# Editing a nanobody against an ABM domain-containing protein

The target was an ABM domain-containing protein from Herpotrichiellaceae: MATPSQLFNPVAQTTLLVTIYISPTDLPAFLTAMRPCWQACSREPECIFFDVHHSASEPGTIQLVEVWTKDEKWFQEHQLTKSYYEPYLKITEPMWVKPRKMEYFERLGGWCYVDGKYLEGVQVT

The starting nanobody, numbered sequentially like the target, was: QVQLVESGGGSVQAGGSLRLSCAASGNISSIKTMGWFRQAPGKEREGVAALRTGSGNTYYADSVKGRFTVSLDNAKNTVYLQMNSLKPEDTALYYCAAVSYFLIDFRGPAEYYKYWGQGTQVTVSA

This is the structural model for those sequences.
């Protein structure tokens, strides 16, 4: 039987889930302020996935799903130094009704799938 | 590469005020978050207040909201903690801390802060 590390086959890639809580009425302004930061993140060579979701059951709850080719320590020490976060945080932090939740997950090799239709029917860029 | 030096601690009676200072030197242009922590004898170090250096956004622990104000003087590279309406429960060693990245939770664990001062004692008598 394979060892746990062989079953997981981790690569130094991290899924980051960020949950953000705002008033539903702030959602348009939030997304407007986020767009340039999201674009800048998506241009980073280490960013390989970045989707923005709104909760179906909790209006005003946003979840970011990000995948980076570096681990949590690198993300905190290098990615979170980028100045392009500043305008986004300045505008959006006053909108938070409670602190954001950030969760880091290791990607498991052998359990990754995306259909070629992933971007069909959605507006990209 | 960043040095932090606190000052302004001392003894005061309940209801009094103190202003703590934290002078920063070194590669200070890279600092994105600065915060104040405190530790009472026999207790865990806890976050008191924090400030994002660029935007000026501030955050406070519930126990000090409305009584403490954190501020930044960019010309002097100094962060202040104005402490009003002090209570005996505020007695602690107060630390200034800083980090070069945007923290997700200003009040978050002390281990996220990389640079620390030596601390300044605040004692509030009944």
């Amino acid at each position: 039987m394979a060892t746990p590390s062989q079953l997981f086959n981790p690569v130094a890639q991290t899924t980051l889930l960020v949950t953000i809580y705002i008033s539903p009425t702030d959602l348009p302004a939030f997304l407007t302020a986020m767009r340039p930061c999201w674009q800048a993140c998506s241009r980073e060579p280490e960013c390989i996935f970045f989707d923005v979701h709104h909760s179906a059951s909790e209006p005003g709850t946003i979840q970011l799903v990000e995948v980076w080719t570096k681990d949590e320590k690198w993300f905190q020490e290098h990615q979170l130094t980028k100045s392009y976060y500043e305008p986004y945080l300045k505008i959006t932090e006053p909108m938070w009704v409670k602190p954001r939740k950030m969760e880091y997950f290791e990607r498991l090799g052998g359990w990754c799938y995306v259909d070629g239709k992933y971007l069909e029917g959605v507006q990209v860029t | 590469q960043v040095q932090l030096v606190e000052s302004g601690g001392g003894s005061v009676q309940a209801g009094g005020s103190l202003r703590l200072s934290c002078a920063a030197s070194g590669n200070i242009s890279s600092i994105k978050t600065m915060g104040w922590f405190r530790q009472a004898p026999g207790k865990e170090r806890e976050g008191v207040a924090a400030l994002r250096t660029g935007s000026g956004n501030t955050y406070y622990a519930d126990s000090v909201k409305g009584r403490f104000t954190v501020s930044l003087d960019n010309a002097k590279n100094t962060v202040y903690l104005q402490m009003n309406s002090l209570k005996p429960e505020d007695t602690a060693l107060y630390y200034c801390a800083a980090v070069s990245y945007f923290l997700i939770d200003f009040r978050g664990p002390a281990e996220y802060y990389k640079y620390w001062g030596q601390g300044t004692q605040v004692t509030v008598s009944a």

All structures and changes in binding were computed, not measured.

## Trial 1: S55G

Predicted binding worsened with S55G, which removed a hydroxyl-bearing side chain from the binder's CDR2 loop. Neither design could be placed reliably on the target, so contacts offered no explanation. The starting sequence remained the incumbent.

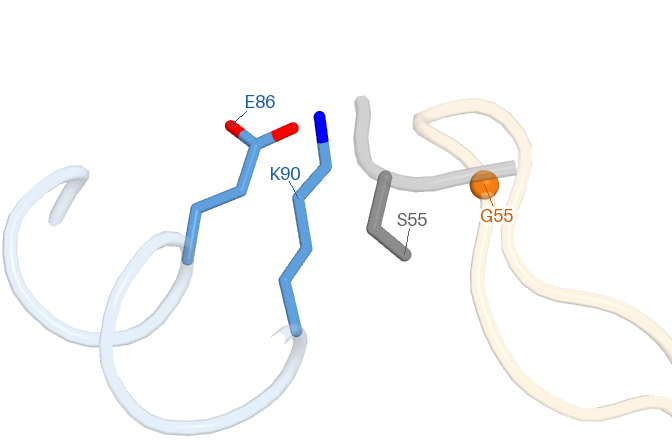
S55G beside target Glu86 and Lys90, with the old side chain gray, the new one orange and target residues blue. Here and below, any dashes link polar atoms that lie close in one sampled model; the text follows the consensus of the predictions, so the two can differ.

## Trial 2: S100N

The predicted effect of S100N, in CDR3, was favorable. The model now settled on a binding position, although the binder's Asn100 only grazed target Thr81, too little contact to explain the gain. This variant became the incumbent.

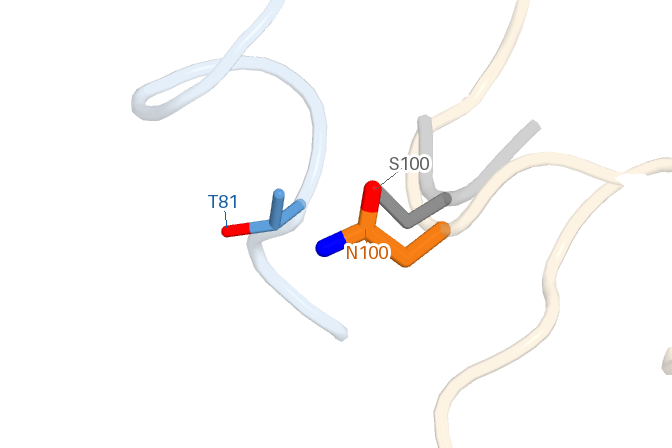
S100N beside target Thr81.

## Trial 3: R52N

The computed outcome of R52N, in CDR2, was a large loss of binding. The binder's Arg52 had lain against target Leu89 and Glu93 and formed a salt bridge with the latter, despite the like charge of target Arg100 nearby. With short, neutral asparagine, the binder's placement became uncertain, suggesting that reach and positive charge mattered here. Arg52 stayed.

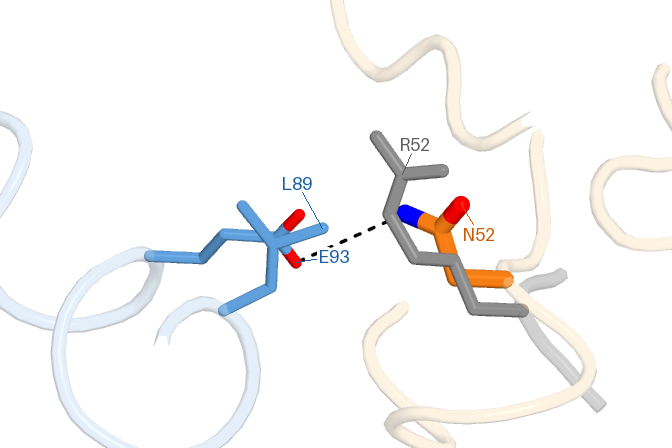
R52N with target Leu89 and Glu93.

## Trial 4: I104Q

For I104Q, in CDR3, predicted binding was higher. The binder's Ile104 had rested against target Gln76, Leu80 and Met102. Glutamine still touched Leu80 and Met102 while adding hydrogen bonds to target Gln76 and Tyr104. Its amide apparently satisfied polar groups that isoleucine could not, and the edit was carried forward.

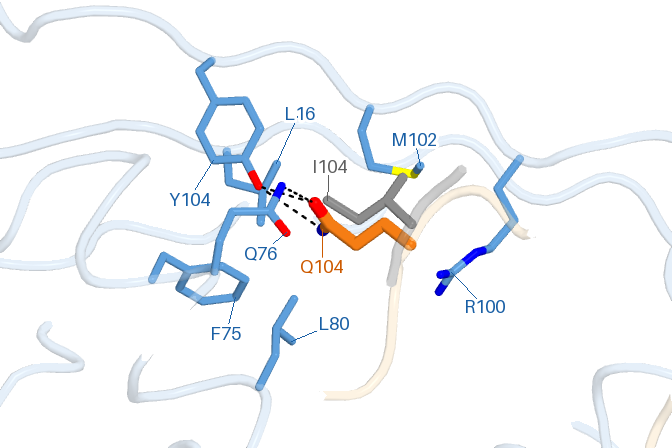
I104Q amid target Leu16, Phe75, Gln76, Leu80, Arg100, Met102 and Tyr104.

## Trial 5: N100T

Given N100T, the variant was expected to fall short of the incumbent. Threonine, like asparagine, merely brushed target Thr81. Elsewhere, the binder's Lys32 gained contact with Thr81, but its Arg52 left target Leu89 and its Gln104 lost the hydrogen bond to target Tyr104. The cost may therefore have been indirect, and Asn100 was retained.

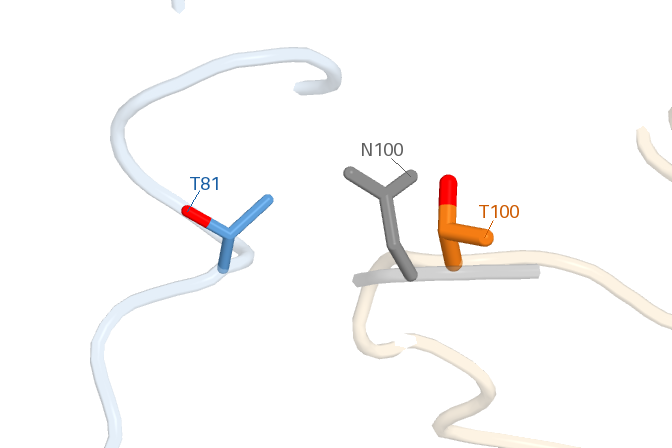
N100T beside target Thr81.

## Trial 6: F102W/R107K

According to the prediction, the CDR3 edits F102W/R107K made the binder much worse at holding the target. Its Phe102 had nestled against target Tyr85, Glu86 and Leu89, with a backbone-to-backbone hydrogen bond to Leu80, while its Arg107 only skimmed target Pro99. The variant could not be positioned reliably and was dropped. Tryptophan may have been too bulky, but neither edit was tested alone.

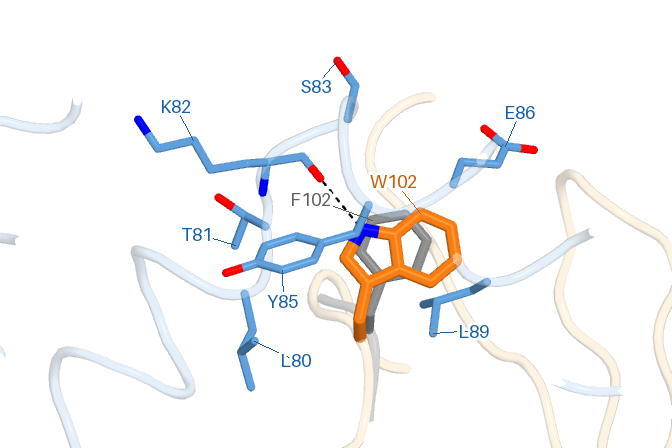
F102W among target Leu80, Thr81, Lys82, Ser83, Tyr85, Glu86 and Leu89.

## Trial 7: R52W

With R52W, modelled binding worsened sharply. The binder's Arg52 had touched target Leu89 and paired with Glu93, whereas tryptophan left no dependable binding position. A large neutral ring had failed as the small neutral amide had, strengthening the inference that charge mattered. The incumbent stood.

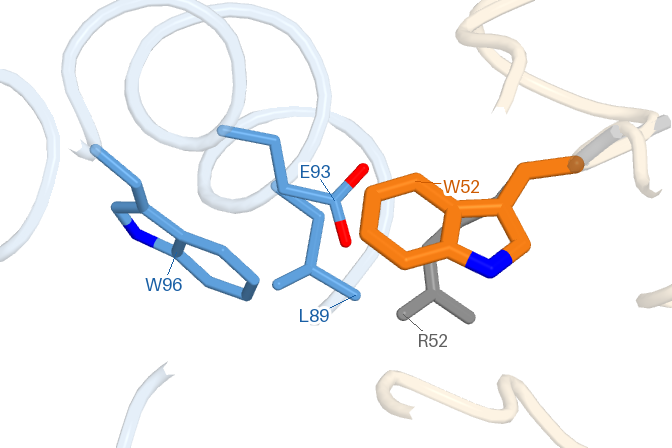
R52W, laid onto the earlier design's pose, with target Leu89, Glu93 and Trp96.

## Trial 8: N57K

The prediction for N57K, in CDR2, was strongly unfavorable. The binder's Asn57 had hydrogen-bonded to target Glu93 and the backbone of Leu89. Lysine could in principle have paired with Glu93, yet the complex became uncertain. Extra positive charge near target Lys90 and the binder's own Arg52 may have been unwelcome. The edit was discarded.

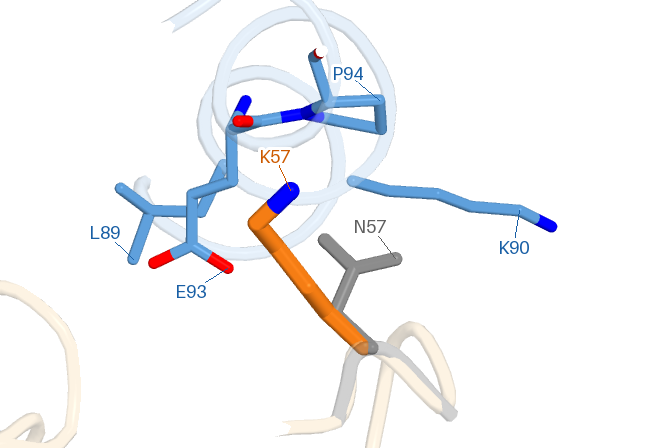
N57K, laid onto the earlier design's pose, with target Leu89, Lys90, Glu93 and Pro94.

## Trial 9: Y112R

The outcome of Y112R, in CDR3, was a predicted gain in binding. The binder's Tyr112 had made no lasting contact. Arginine formed a salt bridge with target Glu72 and lay against Gln76, hydrogen-bonding to it. A long, positive side chain seemed to suit this acidic spot on the helix, and the variant became the incumbent.

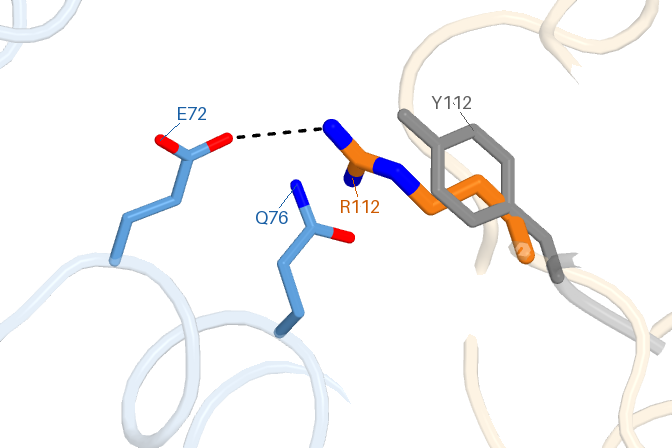
Y112R with target Glu72 and Gln76.

## Trial 10: N100S

For N100S, which restored the original serine, computed binding was lower. Both side chains touched target Thr81 only lightly, so contacts again did not explain the preference. Asparagine, which was kept, may have helped shape the binder's CDR3 loop.

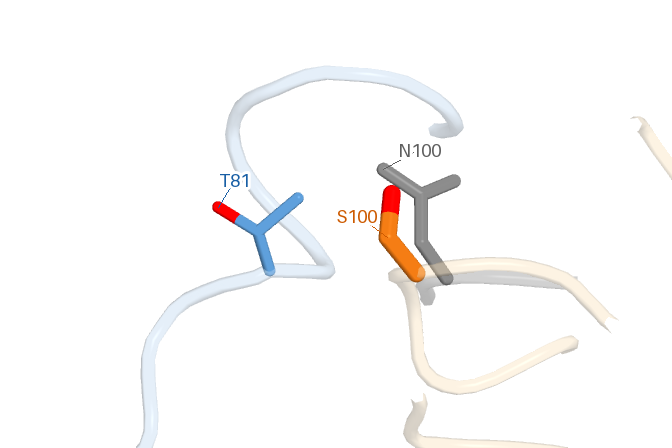
N100S beside target Thr81.

## Trial 11: F102L

With F102L, the variant was expected to bind less well than the incumbent. Leucine preserved the backbone hydrogen bond to target Leu80 and the contacts with Tyr85 and Leu89, but traded packing against Glu86 for packing against Leu80. The binder's Lys32 gained contact with target Thr81 and a hydrogen bond to Ser83, while its Gln104 lost a backbone hydrogen bond with target Arg100. Phenylalanine's flat ring probably filled the site better, and it stayed.

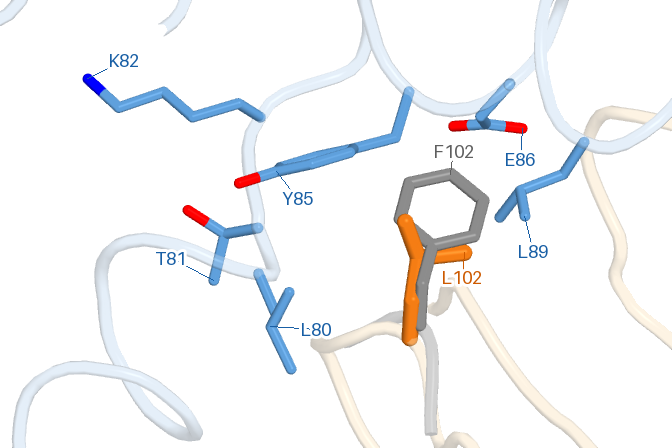
F102L among target Leu80, Thr81, Lys82, Tyr85, Glu86 and Leu89.

## Trial 12: Q104Y

The model indicated that Q104Y made the binder worse at holding the target. Its Gln104 had contacted target Phe75, Leu80 and Met102 and hydrogen-bonded with Gln76, Tyr104 and Arg100. Tyrosine only leaned on Arg100 and Met102. The binder's Asn57 gained a hydrogen bond to the backbone of target Lys90, but its Arg52 left Leu89. The site seemed to prefer a slender, flexible amide to a rigid ring, and glutamine was retained.

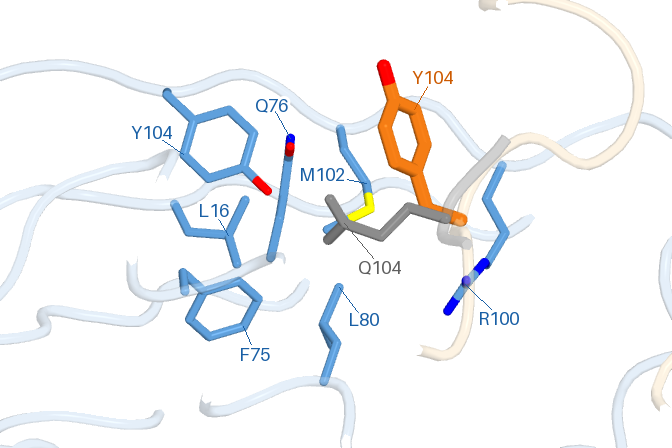
Q104Y amid target Leu16, Phe75, Gln76, Leu80, Arg100, Met102 and Tyr104.

## Trial 13: R52W

When R52W was tried on the incumbent that now carried Arg112, predicted binding worsened greatly. Replacing the arginine that paired with target Glu93 again left the binder's position unresolved. The added salt bridge to target Glu72 apparently could not compensate, so Arg52 remained.

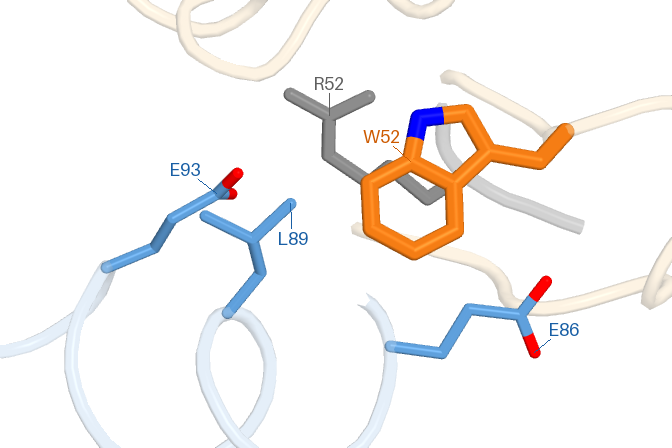
R52W with target Glu86, Leu89 and Glu93.

## Trial 14: N57Y/Y101S

The computed effect of N57Y/Y101S was favorable. In CDR2, Tyr57 exchanged asparagine's hydrogen bonds for packing against target Glu93 and Trp96. In CDR3, Tyr101 had spread across target Gln76, Glu77, Leu80 and Thr81, whereas the smaller Ser101 touched Leu80 and hydrogen-bonded to the backbone of Gln76.

The binder also shifted. Its Lys32 gained a salt bridge with target Glu86, and its Ser55 swapped a backbone hydrogen bond with Glu86 for packing and a hydrogen bond with Glu93. Its Arg52 lost contact with target Leu89, and its Gln104 lost the backbone bond with target Arg100. The new seating may have explained the gain, but neither edit could be credited alone. Both were carried forward.

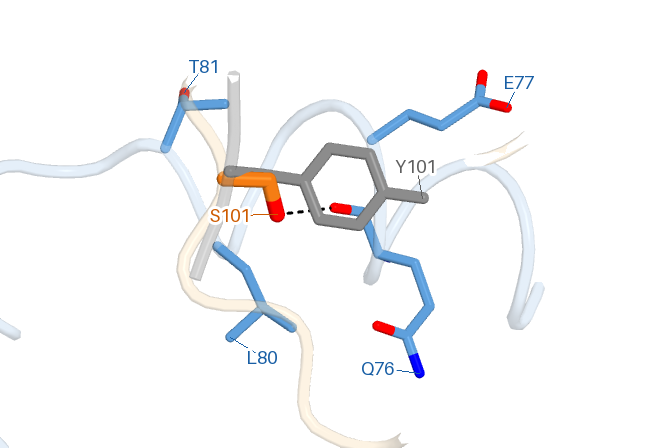
Y101S with target Gln76, Glu77, Leu80 and Thr81.

## Trial 15: D105G/R107W

The predicted outcome of D105G/R107W, in CDR3, was a large loss of binding. The binder's Asp105 had grazed target Gln76 and Met102, while glycine made no stable contact. Its Arg107 had no persistent partner, and tryptophan only brushed target Pro99.

The binder moved, bringing its Tyr57 against target Pro94, its Phe102 against Thr81 and its Tyr59 into a hydrogen bond with Glu93. However, it lost the Lys32 salt bridge to target Glu86, along with Arg52's packing and Ser55's hydrogen bond at Glu93. These indirect losses plausibly outweighed the gains, though the two edits' effects could not be separated. Neither was kept.

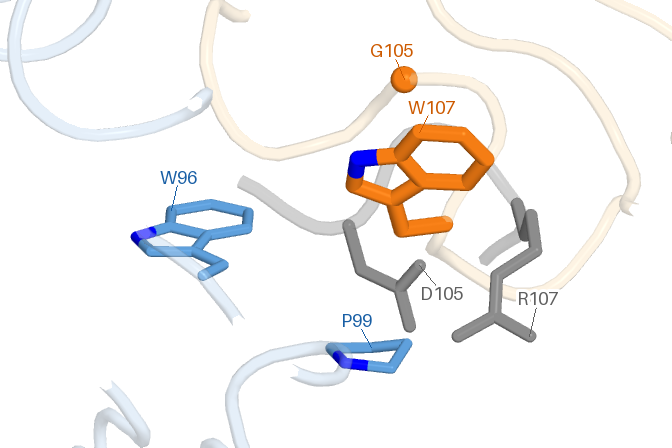
D105G/R107W near target Trp96 and Pro99, with the old binder laid onto the new pose.

## The final design

The best design, from trial 14, carried N57Y/S100N/Y101S/I104Q/Y112R. It had a confidently modelled interface and was predicted to bind far better than the start.

Its sequence was: QVQLVESGGGSVQAGGSLRLSCAASGNISSIKTMGWFRQAPGKEREGVAALRTGSGYTYYADSVKGRFTVSLDNAKNTVYLQMNSLKPEDTALYYCAAVNSFLQDFRGPAERYKYWGQGTQVTVSA

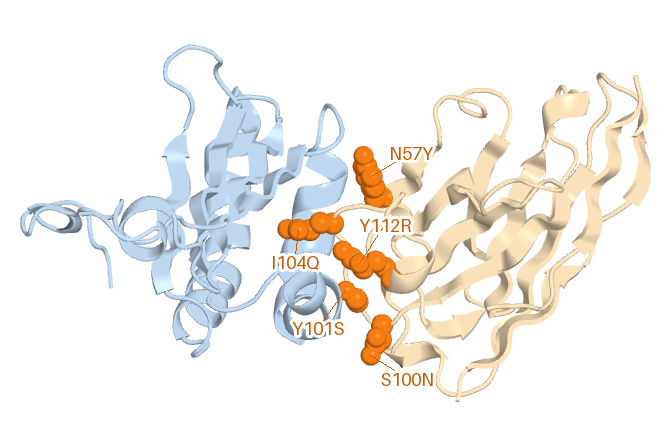
The final complex, with the target pale blue, the binder pale orange and side chains that differ from the start as orange spheres.

## What this target wants from a binder

The predictions favored positive side chains facing the target's helical glutamates: binder Arg52 at Glu93 and Arg112 at Glu72, with Lys32, never itself edited, at Glu86. They also favored phenylalanine at binder position 102, against target Tyr85, Glu86 and Leu89, and glutamine at 104, combining packing on target Phe75, Leu80 and Met102 with hydrogen bonds to Gln76 and Tyr104.

Binder Tyr57, beside target Trp96, and the small Ser101, beside Gln76, were favored as a pair. Ser55 added a hydrogen bond to target Glu93, and asparagine was preferred at binder position 100 despite making little contact.

The predictions argued most strongly against neutral replacements for Arg52, lysine at 57, and the pairs F102W/R107K and D105G/R107W. They also disfavored glycine at 55, serine or threonine at 100, leucine at 102, and isoleucine or tyrosine at 104.